# Minibinder design review: DNA transformation protein from Vibrio

The target was the DNA transformation protein from Vibrio.

Target sequence: METMIMARNGIAAVIDNIQRFDGLNSRSMFGGTGYFIDDAMFLLVHEGRAYLRGGPDLTDKLIALGCKQFKFQKRIGCARVQYYNIMDLYFSDPIQTHSLFIQSIENAKVDKDRCQHCDERIRDLPNLQLSIERMLARIDIQDVSGLRTIGSSESFRRLQSIYGLDLNINLLWKLEGAIQGVHFSLLGNAIKNDLLGKISVNEVGRASRLN

Starting minibinder: HLSSLDELYDAADRLMEKADVNGLSVEEVRVKAEEFVKKNASEKEKKALMEFVEEFAQELEEDEEKEAKRQ

A model of the two together, with the target as the first chain:
Amino acid sequence: METMIMARNGIAAVIDNIQRFDGLNSRSMFGGTGYFIDDAMFLLVHEGRAYLRGGPDLTDKLIALGCKQFKFQKRIGCARVQYYNIMDLYFSDPIQTHSLFIQSIENAKVDKDRCQHCDERIRDLPNLQLSIERMLARIDIQDVSGLRTIGSSESFRRLQSIYGLDLNINLLWKLEGAIQGVHFSLLGNAIKNDLLGKISVNEVGRASRLN
Amino acid sequence: HLSSLDELYDAADRLMEKADVNGLSVEEVRVKAEEFVKKNASEKEKKALMEFVEEFAQELEEDEEKEAKRQ
């Protein structure tokens, strides 16, 4: 009872505190409420706890301060995102926590300027689905920007190293179509042949063992 | 044999992801995952892992329903 009451009082204080930031907005994220400044997400409220977005020079600090990473636990698995529980820190040092909010917001704005689709989930792109989003997360491709940067062929090669060489080649087409914003059935043979050439780099290395 | 519950969750997750992407139906994915759990989990672990398998299968069904409605 007291722990629940303290957590509810603490979350209300955190929510009140962030109201001072211009451009604050919120929407559903990860089974809770995401808070955004100018469409850049910096805070997640889930089950009465606030989790702060990490980033360069911030993630290590949050870990050193004892803030535990948010683990989105659904009955079909878990996802890890770079958000860290700041409830205890907020109560012990609210001035420091406020400065961390500012740093988190700046990091999120920089990340958003680099990512044209920070709001979009990989699973929401054409051709893609939850399984593919989970696969890409294992190779540290956490968002649409990362997928576009790494590209379909390199992503597929990395997935083969985890899931095996018998991974369905349609996944490669689905990834490329998602990047181009089209259904993968619309990809022409010239593009497909180019992509196949790019993934053969790993096979060339393996083929050298036959000598 | 896997040594921890977290490793079993991760292995089951990877198995189901691959099966789904490789074109197995949701029922085939469920059966394959259930066989993995039966082989590798202790009696104490089986309940949690079977709940995980069922939740994943339900998410796959939801993905199929969304895709069908887009048609």
């Amino acid at each position: 009872m007291e722990t629940m009451i303290m957590a509810r009082n603490g979350i209300a204080a955190v929510i009140d505190n962030i109201q001072r930031f211009d451009g604050l907005n919120s929407r559903s994220m990860f089974g809770g409420t995401g808070y955004f400044i100018d469409d850049a997400m910096f805070l997640l409220v889930h089950e009465g706890r606030a989790y702060l977005r990490g980033g360069p020079d911030l993630t290590d600090k949050l870990i050193a301060l004892g803030c535990k990473q948010f683990k989105f636990q659904k009955r079909i698995g878990c996802a890890r995102v770079q958000y860290y529980n700041i409830m205890d820190l907020y109560f012990s040092d609210p001035i420091q926590t406020h400065s961390l909010f500012i740093q988190s917001i700046e990091n999120a704005k920089v990340d958003k300027d680099r990512c044209q689709h920070c709001d979009e989930r990989i699973r929401d792109l054409p051709n893609l689905q939850l399984s593919i989003e989970r696969m890409l997360a294992r190779i540290d491709i956490q968002d649409v920007s990362g997928l576009r940067t790494i590209g379909s062929s390199e992503s597929f090669r990395r997935l083969q190293s985890i899931y095996g060489l018998d991974l369905n080649i349609n996944l490669l087409w689905k990834l490329e179509g998602a990047i181009q914003g089209v259904h993968f059935s619309l990809l022409g043979n010239a593009i497909k042949n180019d992509l196949l050439g790019k993934i053969s780099v790993n096979e060339v290395g393996r083929a050298s063992r036959l000598n | 044999h896997l040594s921890s519950l977290d490793e079993l969750y991760d292995a089951a997750d990877r198995l189901m992801e691959k099966a789904d992407v490789n074109g197995l139906s949701v029922e085939e994915v469920r059966v394959k995952a259930e066989e993995f759990v039966k082989k590798n989990a202790s009696e104490k672990e089986k309940k949690a892992l079977m709940e995980f398998v069922e939740e994943f299968a339900q998410e796959l069904e939801e993905d199929e329903e969304k895709e069908a409605k887009r048609q």

Structures and outcomes alike came from computational prediction, and none was measured in an assay.

## Step 1: V21Q

V21Q replaced a valine on the binder's first helix that rested against the target's M135 and L171. The predicted interface after this edit was far less stable, and the starting design remained the parent. The variant could not be placed reliably on the target. A longer, polar side chain probably suited this hydrophobic patch poorly, since burying an amide without hydrogen-bond partners is costly.

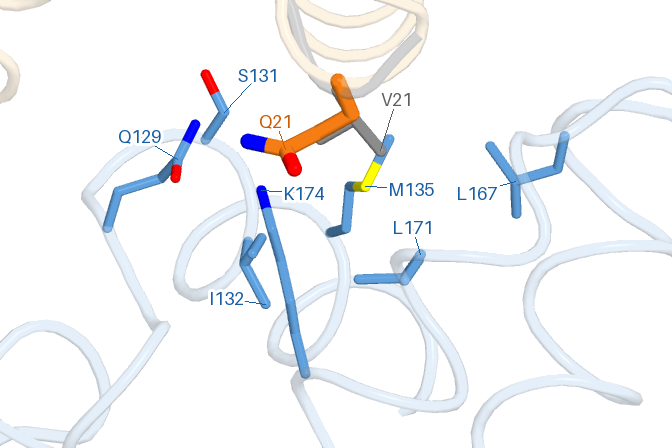
V21Q laid onto the parent's pose, with the old side chain gray, the new one orange and target residues, including M135 and L171, blue. Throughout, dashed lines are the polar contacts of just the one model drawn; the text goes by what most predictions agree on, which may be fewer bonds.

## Step 2: R14K

R14K changed a helix 1 arginine that lay against the target's R138 and Y163, where it brought two positive charges close together. Our calculations indicated that the edit was roughly neutral toward complex formation, so it was not kept. Lysine retained both contacts and added the target's I162. It also remained positive beside R138, which may explain why so little changed.

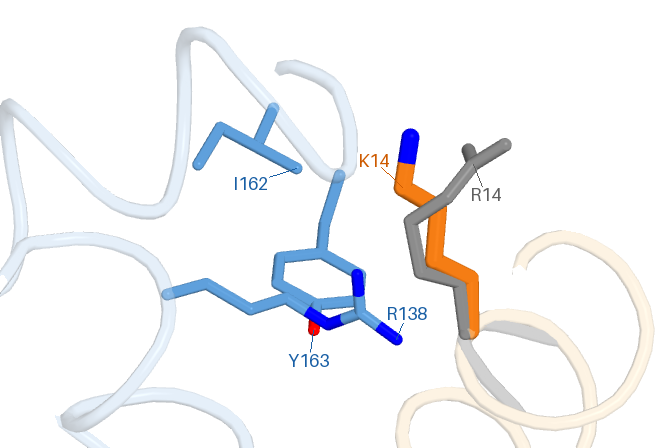
R14K with the target's R138, I162 and Y163.

## Step 3: K18R

K18R altered a helix 1 lysine that formed a salt bridge with the target's D166, leaned on Y163 and hydrogen-bonded to that tyrosine's backbone. Put simply, the edit was predicted to make the binder stick far less tightly, and it was dropped. No dependable binding geometry emerged. Because the charge was preserved, the likely problem was shape: arginine's broad guanidinium group may not have fitted where lysine's compact amine served two partners.

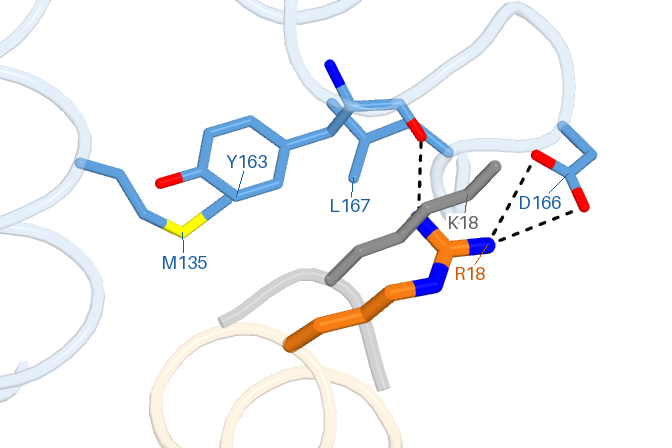
K18R with the target's M135, Y163, D166 and L167.

## Step 4: E17K, E51M, V53A

E17K reversed a helix 1 charge, while E51M and V53A changed helix 3 residues without lasting target contacts. E17 had paired with the target's R138, hydrogen-bonded to Y163 and touched S131, R134 and M135. Swapped into the parent, these edits severely impaired predicted binding and were discarded. The modelled complex was too uncertain to interpret. A lysine beside two target arginines was the obvious suspect, though the helix 3 edits could have contributed.

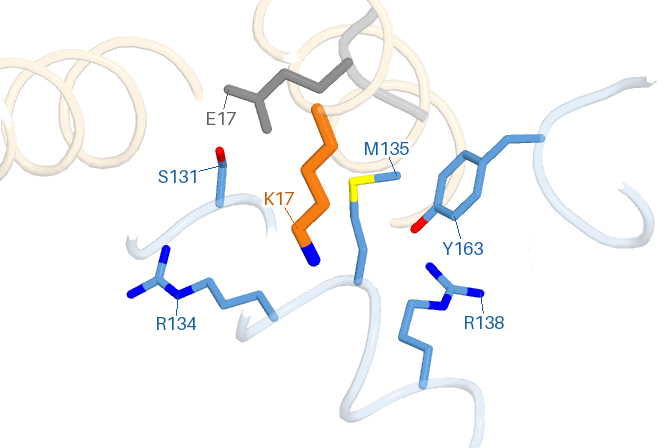
E17K with the target's S131, R134, M135, R138 and Y163.

## Step 5: D10Q, D20R, L60Y

D10Q and D20R removed two acids from helix 1, and L60Y enlarged a helix 3 residue. On the target, R138 had formed a salt bridge with D10, Q129 and S131 had hydrogen-bonded to D20, and S131 had grazed L60. As a result of the edits, predicted affinity decreased, and the parent stood. Their new contacts could not be established. Lost charge complementarity and crowding by tyrosine were both possible, but could not be separated.

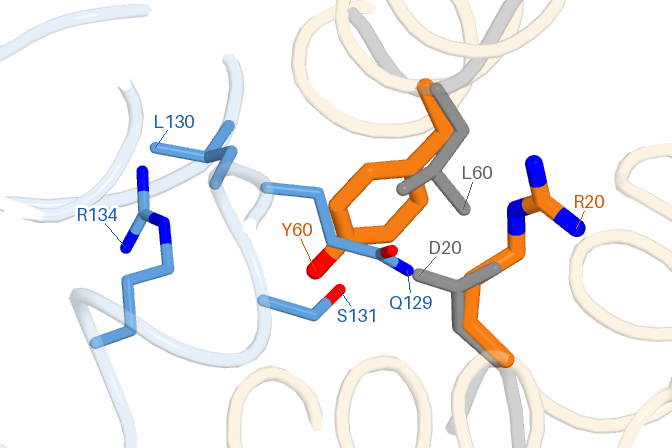
D20R and L60Y laid onto the parent's pose, with the target's Q129, L130, S131 and R134.

## Step 6: E55L

E55L put leucine in place of a helix 3 glutamate that had no consistent partner on the target. The modelled interface afterward was plausibly as stable as before, and the edit was not adopted. Leucine only brushed the target's R75. Minor changes elsewhere included a salt bridge from binder E17 to target R134, but position 55 itself seemed too peripheral to matter much.

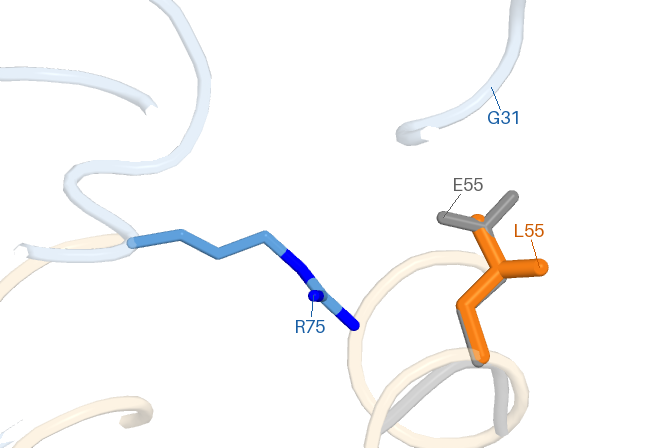
E55L near the target's G31 and R75, with the parent laid onto the new pose.

## Step 7: D10G, F52D, V53E

D10G removed the helix 1 acid paired with the target's R138, while F52D and V53E charged two helix 3 positions that made no regular target contact. Our calculations indicated that the combination strongly disfavored complex formation, and it was rejected. No trustworthy pose was found. Glycine tends to weaken helices, and acids replacing hydrophobic residues might have disturbed the binder's fold, but no single edit could be blamed.

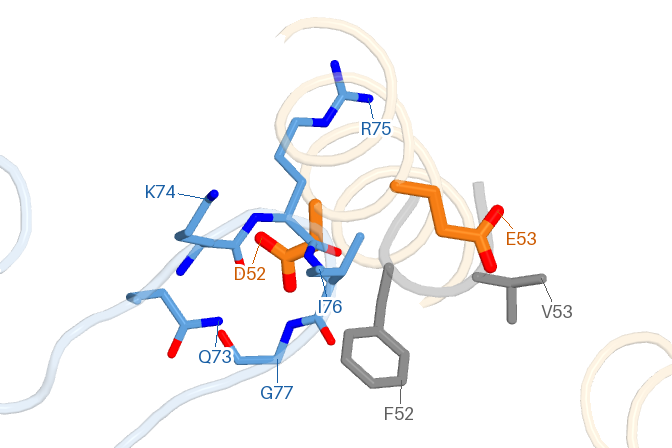
F52D and V53E laid onto the parent's pose, with target residues Q73 to G77.

## Step 8: D20N

D20N neutralized the helix 1 aspartate that hydrogen-bonded to the target's Q129 and S131. Put simply, the binder was expected to stick about as tightly as before, so the parent was retained. Asparagine only skimmed those residues, but the binder shifted, and its D63 and R70 gained hydrogen bonds to the target backbone at S131 and L128, respectively. These gains may have offset the loss.

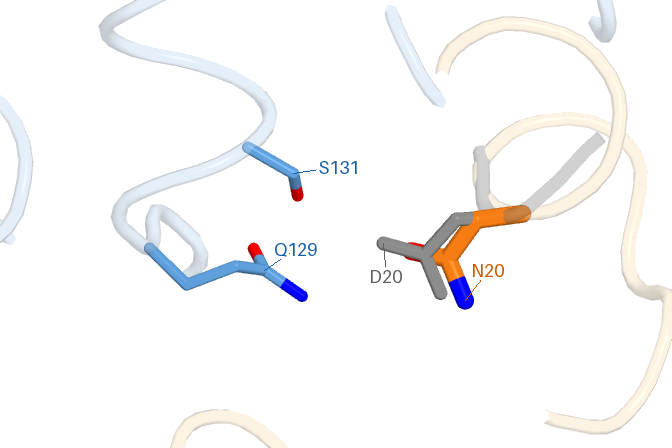
D20N with the target's Q129 and S131.

## Step 9: K18Y

K18Y put an aromatic ring in place of the helix 1 lysine that engaged the target's Y163 and D166. Introduced into the parent, it sharply impaired computed binding and was set aside. The binder's placement became uncertain. Tyrosine could not supply the salt bridge, and together with K18R this suggested that the site needed both a positive charge and a slender side chain.

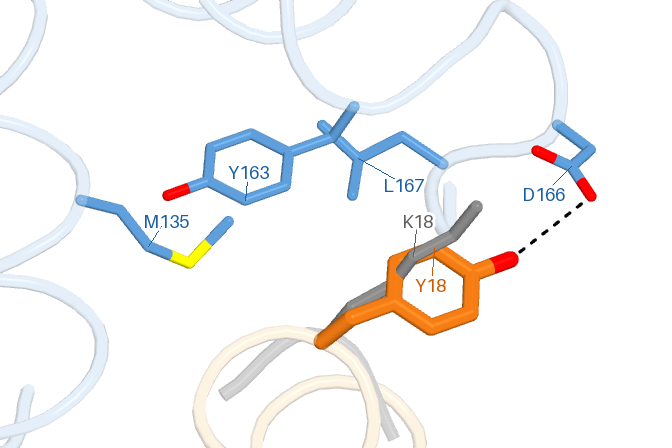
K18Y with the target's M135, Y163, D166 and L167.

## Step 10: E55Q

E55Q removed the charge from the helix 3 glutamate that lacked a steady target partner. Following the edit, predicted affinity held, and the parent stayed unchanged. Glutamine found no partner either, while binder N22 lost its packing against target N168. As with leucine, the outcome suggested that position 55 contributed little.

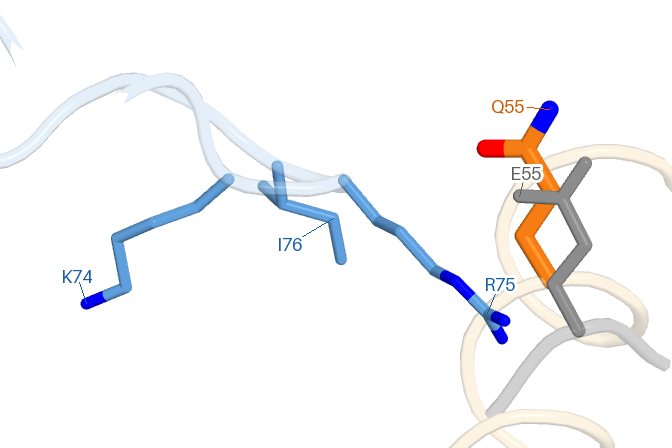
E55Q with the target's K74, R75 and I76.

## Step 11: E17Q, V21L, A57V

On helix 1, E17Q neutralized the glutamate linked to the target's R138 and Y163, and V21L enlarged the valine against M135 and L171. A57V changed a helix 3 residue with no persistent target contact. The predicted interface after these edits was much less stable, and none was carried forward. Without a credible pose, the cause remained open: the missing charge, an oversized leucine or altered packing within the binder could each have mattered.

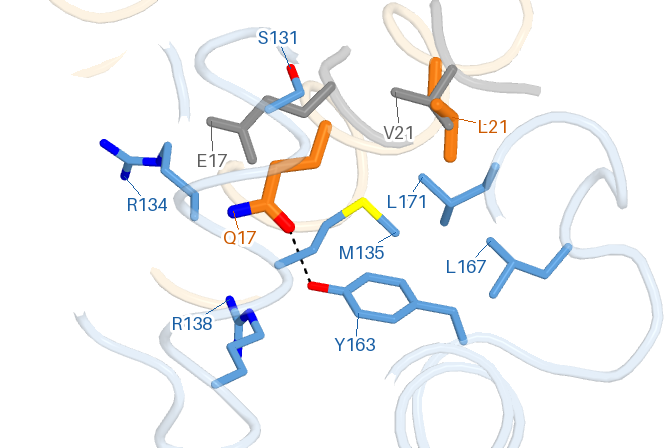
E17Q and V21L with target residues including R134, M135, R138, Y163 and L171.

## Step 12: N22Q

N22Q added one methylene to a helix 1 asparagine that touched the target's N168 and hydrogen-bonded to its backbone. Our calculations indicated that the edit strongly favored complex formation, and the variant became the parent.

Glutamine kept both interactions and added a hydrogen bond to the backbone of the target's D166. The extra reach probably let the amide hold this loop at two points. Elsewhere, binder E17 gained a salt bridge with target R134, and binder V21 and E64 met target S131 and M29, respectively.

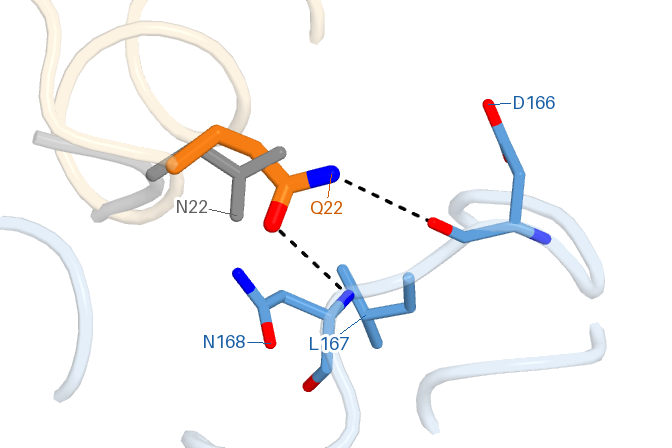
N22Q with the target's D166, L167 and N168, the previous parent laid onto the new pose.

## Step 13: L60D

L60D placed an acid at a helix 3 position that only lightly contacted the target's L130 and S131. Put simply, the binder was predicted to stick much less tightly, and leucine stayed. No reliable complex was obtained. Such faint contacts did not explain so large a loss; aspartate, a poor helix former, may have unsettled the binder or been costly to shield from water.

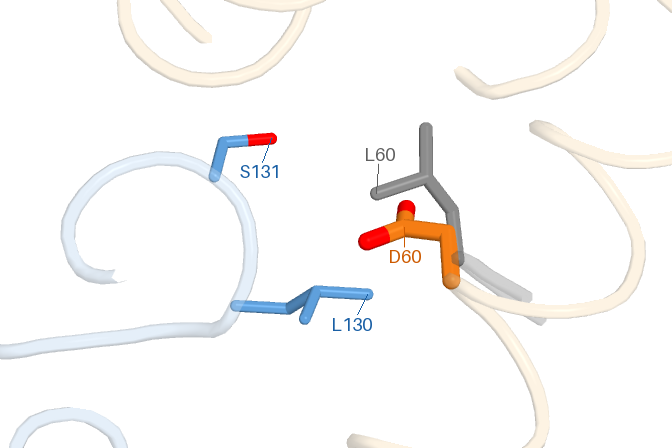
L60D laid onto the parent's pose, with the target's L130 and S131.

## Step 14: E67F

E67F replaced a helix 3 glutamate that sat against the target's M29 and F36. Swapped into the parent, the edit boosted predicted binding and was carried forward alongside N22Q.

Phenylalanine nestled among the target's R27, M29, F36 and M41, and its backbone hydrogen-bonded to R53. An aromatic ring presumably suited these largely hydrophobic neighbors better than a carboxylate. Binder K66 also traded its proximity to the positive charges of target R121 and R123 for a salt bridge with D124 and a hydrogen bond to the R123 backbone.

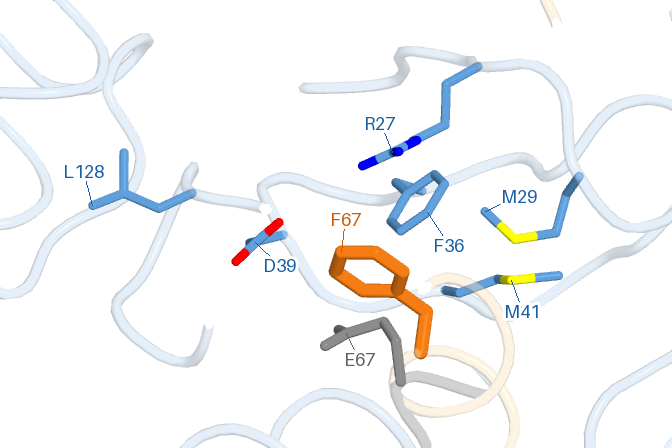
E67F with target residues including R27, M29, F36 and M41.

## Step 15: R14M, D20H, F52Y

On helix 1, R14M replaced the arginine beside the target's R138 and Y163, and D20H replaced the aspartate bonded to Q129 and S131. On helix 3, F52Y added a hydroxyl to a ring that just reached the target's R134. As a result of these edits, predicted affinity increased, and all three entered the parent.

Methionine lay against the target's R138, I162 and Y163, histidine kept the hydrogen bond to S131, and tyrosine formed one with R134. Relief of repulsion at position 14 would fit the neutral outcome of R14K, which reached I162 but kept its charge. However, no edit was isolated, and the pose shifted, so the credit belonged to the set.

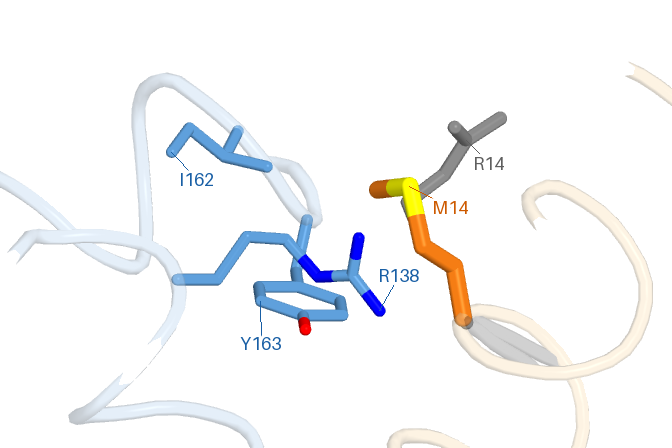
R14M with the target's R138, I162 and Y163.

## Step 16: E17Y

E17Y replaced the helix 1 glutamate that now bridged the target's R134 and R138 and hydrogen-bonded to Y163. The modelled interface afterward was less stable, and the edit was not kept. Tyrosine rested on the target's R134 and M135 without those polar interactions. The binder also moved, and its D13 and Y52 lost their bonds to R134. A negative charge here probably helped to position the binder, consistent with the losses from the combinations containing E17K and E17Q.

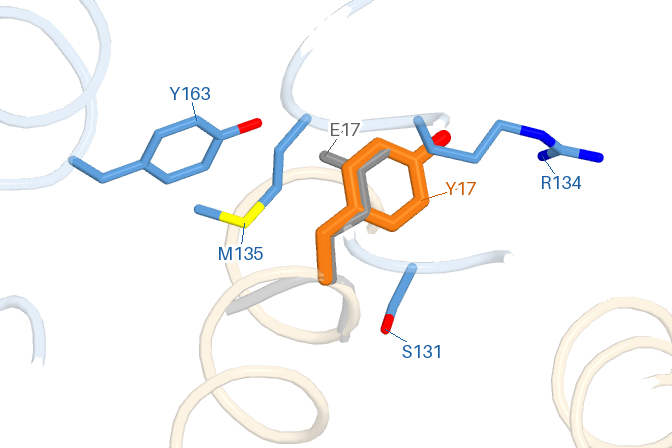
E17Y with the target's S131, R134, M135 and Y163, the parent laid onto the new pose.

## Final design

The best design came from step 15 and carried R14M, D20H, N22Q, F52Y and E67F. Its interface was confidently modelled, and its predicted binding was far stronger than the starting design's.

Final sequence: HLSSLDELYDAADMLMEKAHVQGLSVEEVRVKAEEFVKKNASEKEKKALMEYVEEFAQELEEDEEKFAKRQ

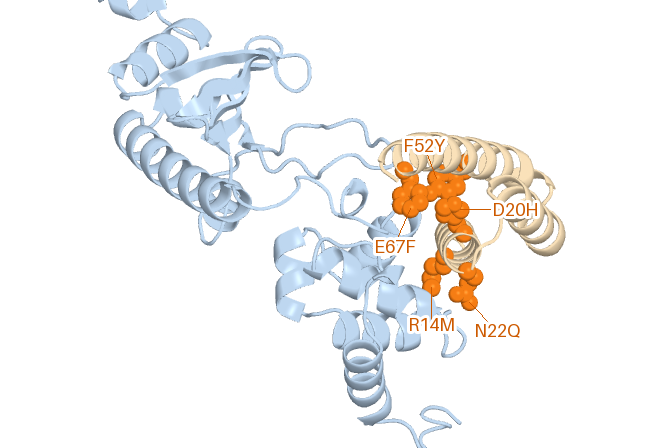
The whole final complex, with the target pale blue, the binder pale orange and side chains that differ from the start as orange spheres.

## What this target wants from a binder

The predictions favored an interface carried by helix 1: glutamate at 17 for the target's R134 and R138, lysine at 18 for Y163 and D166, hydrophobic valine at 21 for M135 and L171, and glutamine at 22 for the backbone of D166 and N168. Binder D10 and D13 supplied further salt bridges to the arginines. Binder M14, H20 and Y52 were supported only as a group.

On helix 3, the predictions preferred leucine at 60 and phenylalanine at 67 to acids. In the final pose, F67 lay against the target's N127, L128 and Q129, so its earlier hydrophobic site should be treated as uncertain. Position 55 was indifferent to both replacements tried.

The predictions argued against glutamine at 21, bulkier residues at 18 even with the charge preserved, loss of the acid at 17, and aspartate at 60.